# A minibinder against chorismate mutase

The starting design is a 90-residue helical minibinder that rests two helices against chorismate mutase from Campylobacterota. Every structure and binding effect described here is a computational prediction, not a measurement.

Target sequence: MEIDKCTTLEEARKKIDEVDEEIVKLIAKRNDYIKQIAHFKTSVDEVKAEERISDVISRVRQQAIDLGLSPNLINDLYVRMIDAMVESEIAEFNNAKSF

Starting binder sequence: SEELTEEKLKKIAYLFSQIRAFMSRKEASGRPVSRKKIRFYIETLENWEERLKKAKGNPEAKALRKEIREFIKYLKKADKAVAASEAAAQ

The predicted pose of the binder on its target:
């Protein structure tokens, strides 16, 4: 992982802004793939939904460890992101004309 | 739209599984769920149950409707438990 050494506050903030842009793009991409899941026959997935979420959390925790990031931090972020995305999908489904 | 397409049925099933997973995680972790959120889920699921009721003759919709009805009972019990806990804390 390449991290530039910043010499000014302005430089550090610019680098963070660039990273934030990439994070938002990846979140949007993730959200698009999640929307595709319902198209598959997953009527049995309700039993496995808890197992799938646990599996995702376990994997991102290990990825965090490998990168020197706190696994508890990424755990909390992922749980919050997953919950927020589900809430957004419910609202969209309830209010969309395609509903 | 009163029509329940296969895609909408699958979407309801998927989102319902996510609601169940959310409640299960909160129960396991001991983290509270607000009464507002529980009531939102109840209203949402009651709406979906009514939609599924109109899909007579579809066994997947019938099975899903039954599971949703049982979970609404669970959510109503959970809402009452939160109300009782809030009253006891005063």
């Amino acid at each position: 992982m390449e991290i530039d050494k910043c010499t000014t506050l302005e430089e550090a903030r610019k680098k963070i802004d660039e990273v934030d842009e990439e994070i938002v793009k990846l979140i949007a991409k993730r959200n698009d793939y999640i929307k595709q899941i319902a198209h598959f026959k997953t009527s049995v997935d309700e039993v496995k939904a808890e197992e799938r979420i646990s599996d995702v959390i376990s994997r991102v925790r290990q990825q965090a460890i490998d990168l020197g990031l706190s696994p508890n931090l990424i755990n909390d972020l992922y749980v919050r992101m997953i919950d927020a995305m589900v809430e957004s999908e419910i609202a969209e489904f309830n209010n969309a004309k395609s509903f | 739209s009163e029509e329940l397409t296969e895609e909408k049925l699958k979407k309801i099933a998927y989102l319902f599984s996510q609601i169940r997973a959310f409640m299960s995680r909160k129960e396991a972790s001991g983290r509270p769920v607000s009464r507002k959120k529980i009531r939102f889920y109840i209203e949402t699921l009651e709406n979906w149950e009514e939609r599924l009721k109109k899909a007579k003759g579809n066994p997947e919709a019938k099975a899903l409707r039954k599971e949703i009805r049982e979970f609404i009972k669970y959510l109503k019990k959970a809402d009452k438990a939160v109300a009782a806990s809030e009253a006891a804390a005063q």

The binder's I12, L15, I19, F40 and W48 gather around the target's hydrophobic I90 and F93, and W48 also hydrogen-bonds to target N94. Along the first helix, binder K11, R20 and R25 form salt bridges with target E89, E46 and D83. Each variant mutates the parent, the best binder so far.

1. Real talk, are K to Q at position 8 and R to K at position 20 bad news for binding? No, good news: predicted binding rises. Binder Q8 stays against target F93, while K20 keeps the salt bridge to target E46 and adds a hydrogen bond to the backbone of V44. New packing around V44 may help, though neither mutation is tested alone. This variant becomes the parent.

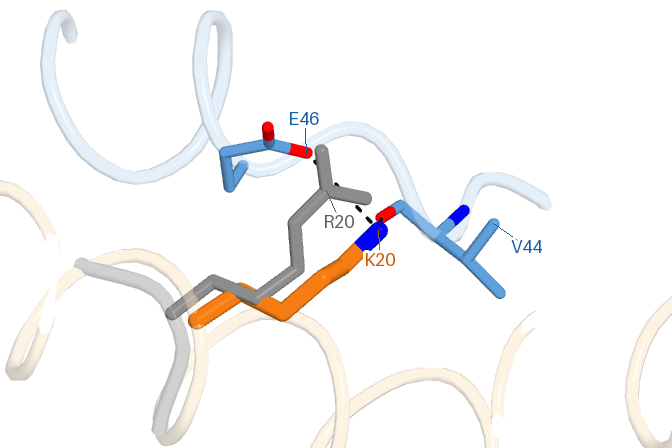
R to K at position 20 beside target V44 and E46, with the old side chain gray, the new one orange and target residues blue. Only one of the repeated predictions is pictured each time, with dashes for its possible hydrogen bonds; the description keeps to bonds found in a majority of the models.

2. So if I introduce Q to L at position 18, F to I at 22, A to K at 28 and N to L at 47, does binding go down? No, it is predicted to go up. Binder L18 and I22 both meet target V86, K28 gains a salt bridge to target E50, and L47 settles against target N94 and F99. Better hydrophobic and charge matching plausibly share the credit. All four carry forward into the new parent.

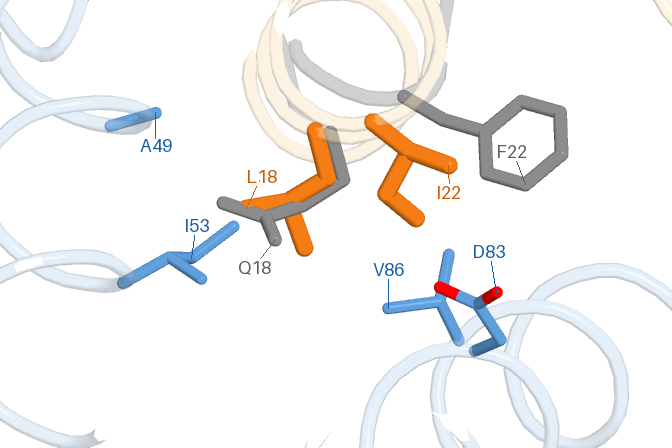
Q to L at position 18 and F to I at 22, near target A49, I53, D83 and V86.

3. What verdict would you give K to H at position 26, S to Q at 29, K to S at 37 and R to K at 51? Neutral; computed binding is flat, and the parent stays. Binder H26 and S37 replace salt bridges to target D83 and E87 with hydrogen bonds. Those bonds, with contacts gained elsewhere, may compensate.

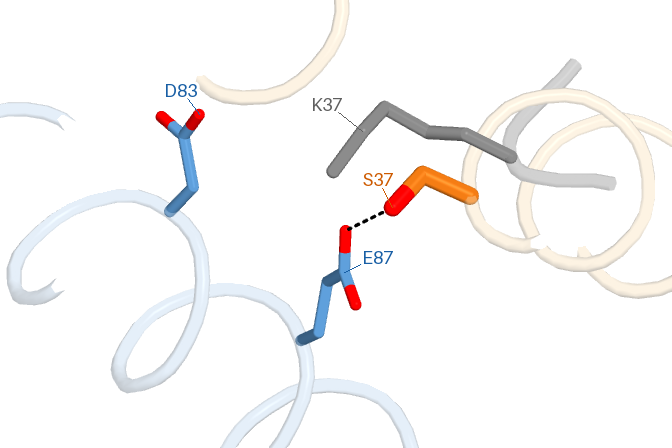
K to S at position 37, with target D83 and E87.

4. Are E to D at position 7, I to H at 12, Y to H at 14 and W to F at 48 bad news? Yes, predicted binding suffers badly. Binder H14 loses target I37. Where W48 reaches target I90, F93, N94 and F99, phenylalanine keeps only F93. Thinner hydrophobic coverage is a likely cause.

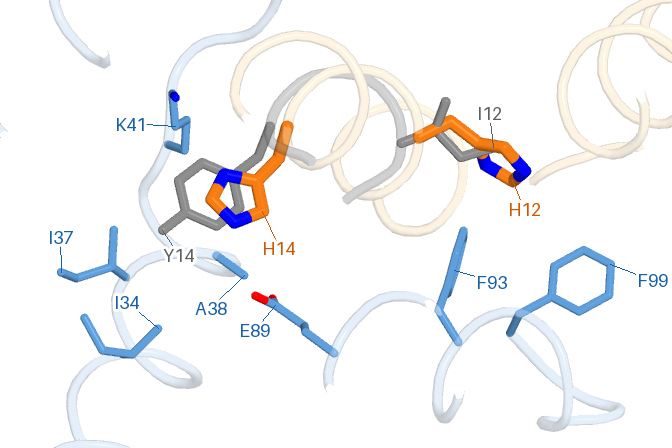
Y to H at position 14 and I to H at 12, near target I37, A38, F93 and F99.

5. If I introduce S to Q at position 17 and F to Y at 40, does binding go down? Yes, it drops in the model. Binder S17 fits against target V44 and D45, which glutamine only grazes, perhaps because it is too long for the spot. Binder Y40 keeps target I90 but loses E87, so either mutation could be responsible.

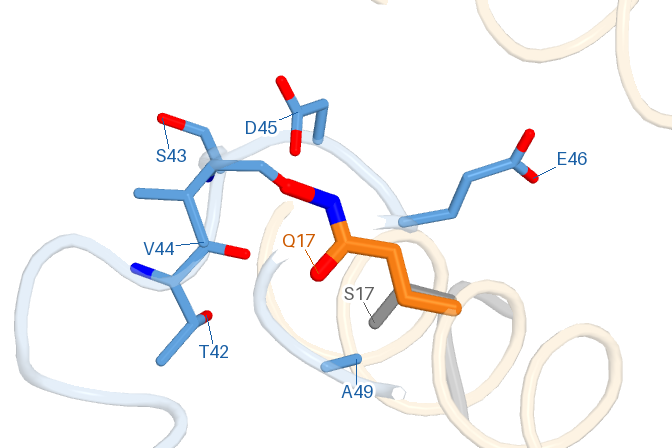
S to Q at position 17, beside target V44, D45 and A49.

6. What is the verdict on I to M at position 12 and F to L at 40? Neutral; predicted binding is level, so neither is kept. Binder M12 reaches target F99 as well as F93, while the smaller L40 gives up target I90. The hydrophobic gain and loss may cancel.

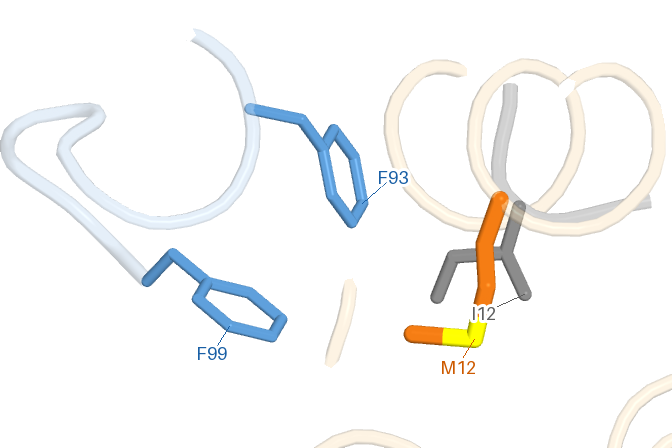
I to M at position 12, with target F93 and F99.

7. Real talk, are K to R at position 20, T to V at 44, L to N at 47 and W to F at 48 bad news? Yes, computed binding suffers greatly. Binder V44 and F48 lack the hydroxyl and ring NH that can bond to target N94, and both hydrogen bonds disappear. Positions 47 and 48 also let go of target F99. These clustered losses probably add up.

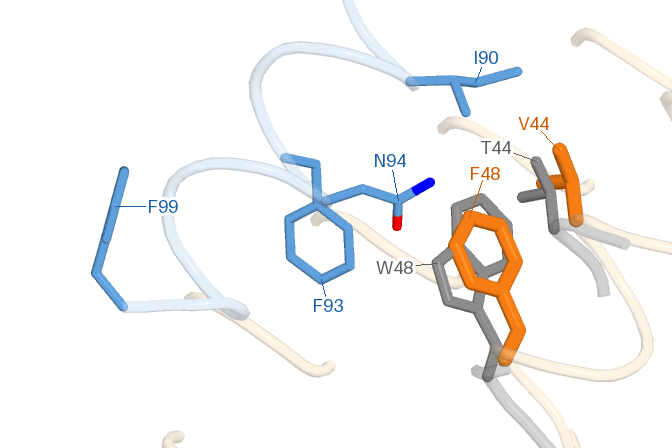
W to F at position 48 and T to V at 44, facing target I90, F93, N94 and F99.

8. So with L to Y at position 4 and I to R at 22, does binding go down? Yes, the prediction drops sharply. Binder Y4 nearly loses target F99. R22 gains salt bridges to target D83 and E87 but leaves V86, while binder R25 loses target E50, I53 and S54. The new charge pairs apparently cannot repay the disrupted packing.

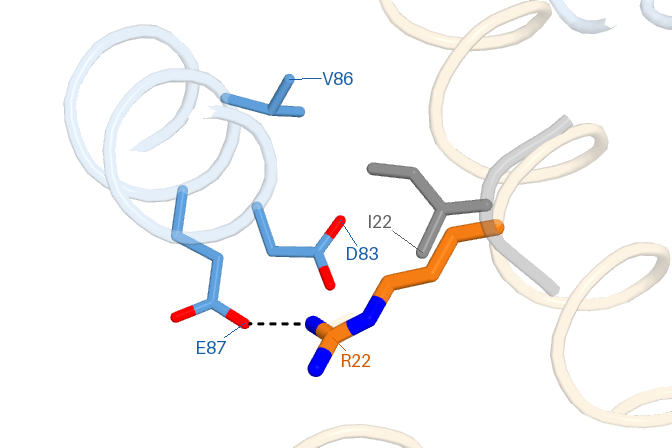
I to R at position 22, near target D83, V86 and E87.

9. How would you judge I to H at position 22 and W to F at 48? Very unfavourable; predicted binding falls a long way. Binder H22 touches target D83 but no longer V86, and F48 again retains only target F93. Both replacements shed hydrophobic contact, which may explain the fall.

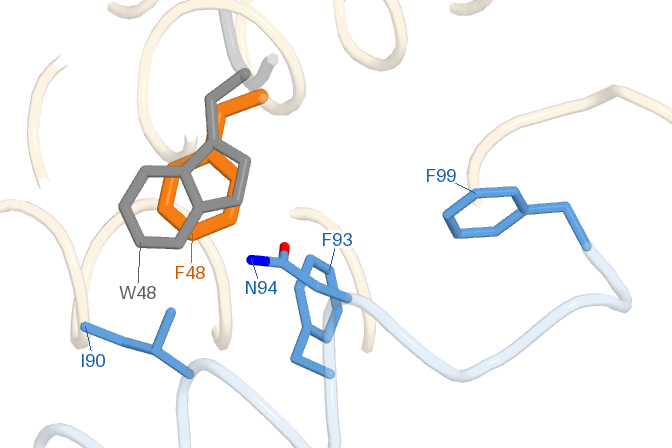
W to F at position 48, with target I90, F93, N94 and F99.

10. Are Q to N at position 8, K to L at 28, F to M at 40 and L to Q at 47 bad news? Yes, modelled binding suffers heavily. The shorter binder N8 misses the backbone of target S98, and uncharged L28 cannot pair with target E50. Positions 40 and 47 lose target I90 and F99 respectively, so the damage may be spread out.

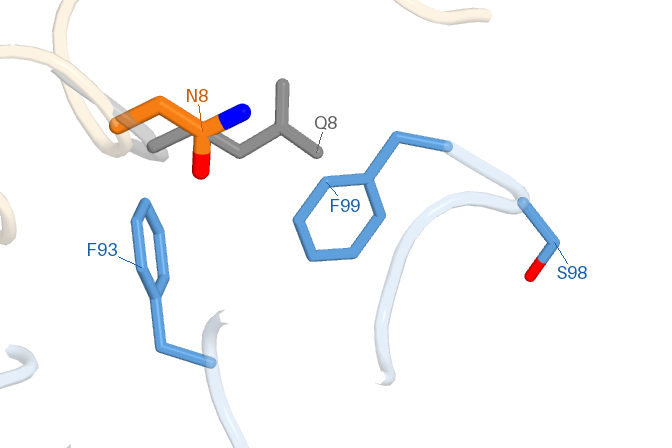
Q to N at position 8, beside target F93, S98 and F99.

11. If I introduce E to Y at position 7, K to W at 11, R to I at 25 and Y to L at 41, does binding go down? No, it is predicted to hold steady, and the parent remains. Polar links to target H39, E89 and S54 vanish, but binder W11 still lies against target A38 and F93, and I25 against target E50 and I53. Packing may matter more at these positions.

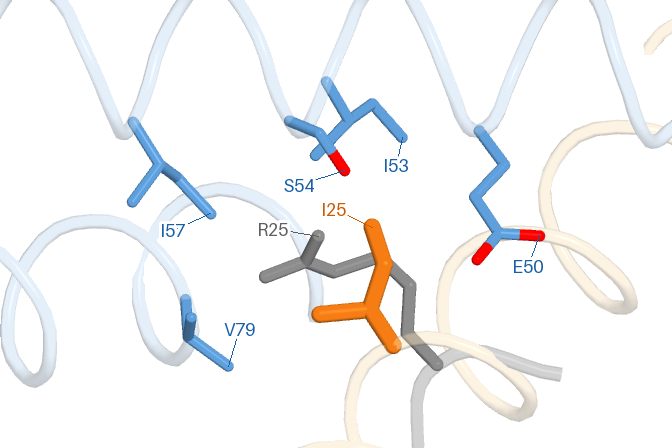
R to I at position 25, near target E50, I53 and S54.

12. What verdict would you give K to Q at position 10, K to P at 11, R to N at 25 and W to L at 48? Strongly unfavourable; expected binding plunges. The binder cannot be placed reliably on the target, so contacts offer no explanation. Proline may disrupt the first helix, and leucine has much less surface than tryptophan.

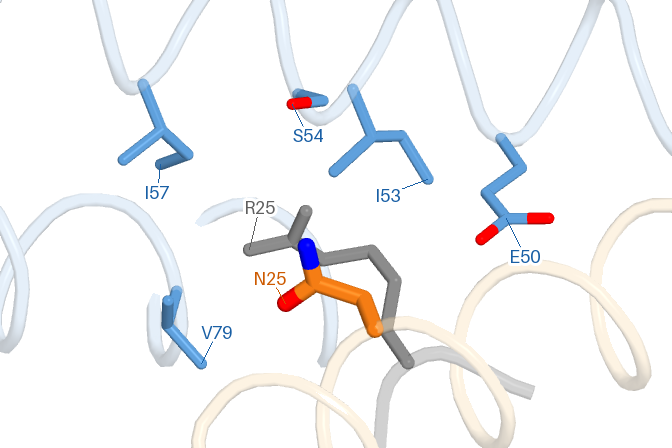
R to N at position 25, with target E50, I53 and S54.

13. Honestly, are K to R at position 10 and L to Y at 15 bad news? No, the predicted news is neutral, and neither is adopted. Binder R10 gains hydrogen bonds to the target backbone at A38, H39 and K41, and Y15 adds contact with A38. Binder K11, however, loses its salt bridge to target E89, possibly offsetting the gains.

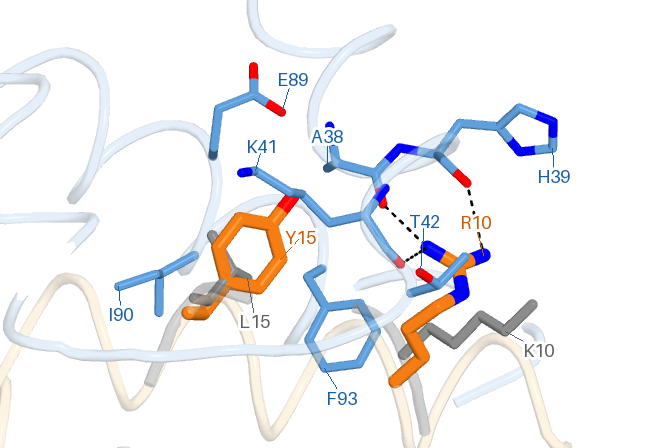
L to Y at position 15 and K to R at 10, near target A38, H39, K41 and E89.

14. So if I introduce K to R at positions 11 and 28, R to L at 31 and F to Y at 40, does binding go down? Yes, computed binding drops. Binder R28 preserves the salt bridge to target E50, but R11 loses target E89. Other variants tolerate losing that bridge, so the contacts give no clear cause.

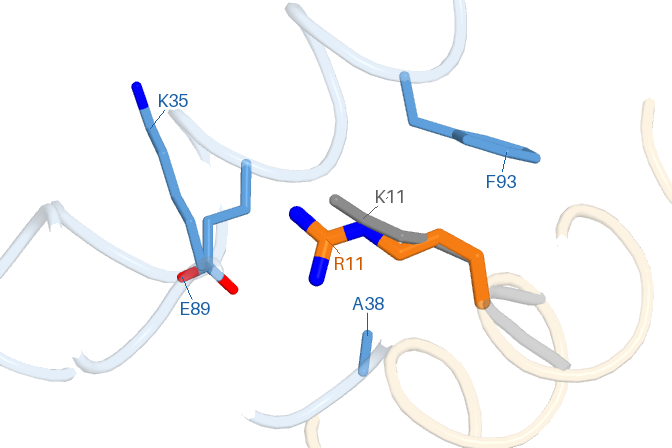
K to R at position 11, beside target A38, E89 and F93.

15. What is the verdict on I to L at position 12, L to Y at 18, F to I at 40 and L to F at 47? Unfavourable; predicted binding goes down. Binder Y18 extends beyond target V86 to A49 and I53, but I40 loses both target E87 and I90. That loss may outweigh the tyrosine's extra reach.

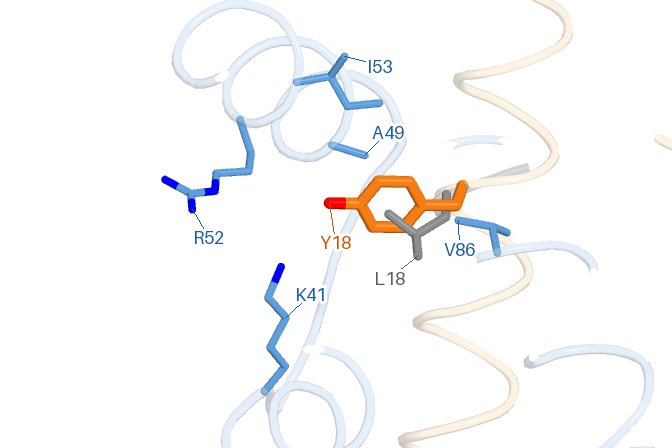
L to Y at position 18, with target A49, I53 and V86.

16. Real talk, are L to I at position 15 and R to E at 51 bad news? No, predicted binding hardly moves, and the parent stands. Binder I15 loses target F93, while E51 trades a hydrogen bond to the backbone of target F99 for a salt bridge with target K97. That lysine may be why the charge reversal is tolerated.

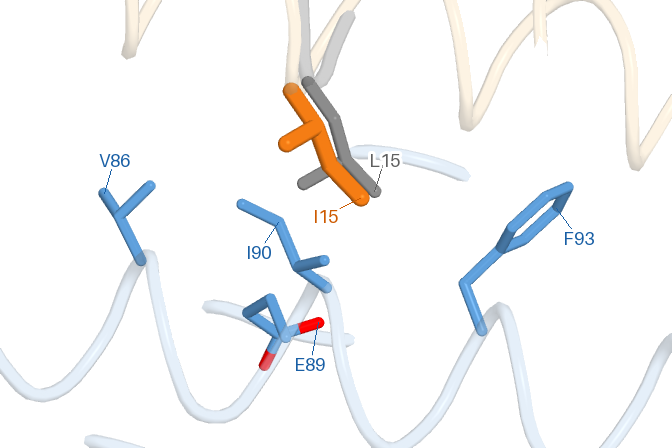
L to I at position 15, near target E89, I90 and F93.

The best design overall is variant 2, which carries Q8 and K20 from variant 1 along with its own L18, I22, K28 and L47. It is predicted to bind better than the starting design, with a confidently modelled interface.

Final binder sequence: SEELTEEQLKKIAYLFSLIKAIMSRKEKSGRPVSRKKIRFYIETLELWEERLKKAKGNPEAKALRKEIREFIKYLKKADKAVAASEAAAQ

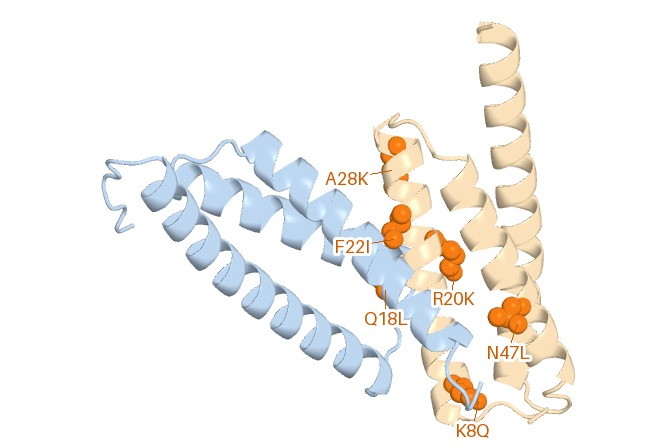
The final complex, with the target pale blue, the binder pale orange and side chains that differ from the start as orange spheres.

The predictions favour a binder that covers target I90, F93 and F99 with hydrophobic side chains while hydrogen-bonding to N94. Binder W48 does both, and every variant replacing it fares far worse, although always alongside other mutations. Leucine at position 47, phenylalanine at 40 and hydrophobic residues at 12 and 15 complete this patch.

Opposite target V86, they favour aliphatic side chains such as binder L18 and I22. Lysines at positions 20 and 28 suit the acidic target E46 and E50, and small serine appears to suit position 17.

Since mutations come in groups, the cautions are inferences too: avoid shrinking binder W48, putting polar residues at 22 or 47, using tyrosine at 40, or placing proline in the first helix. Extra salt bridges and hydrogen bonds do not reliably improve predicted binding, so preserve the hydrophobic fit first.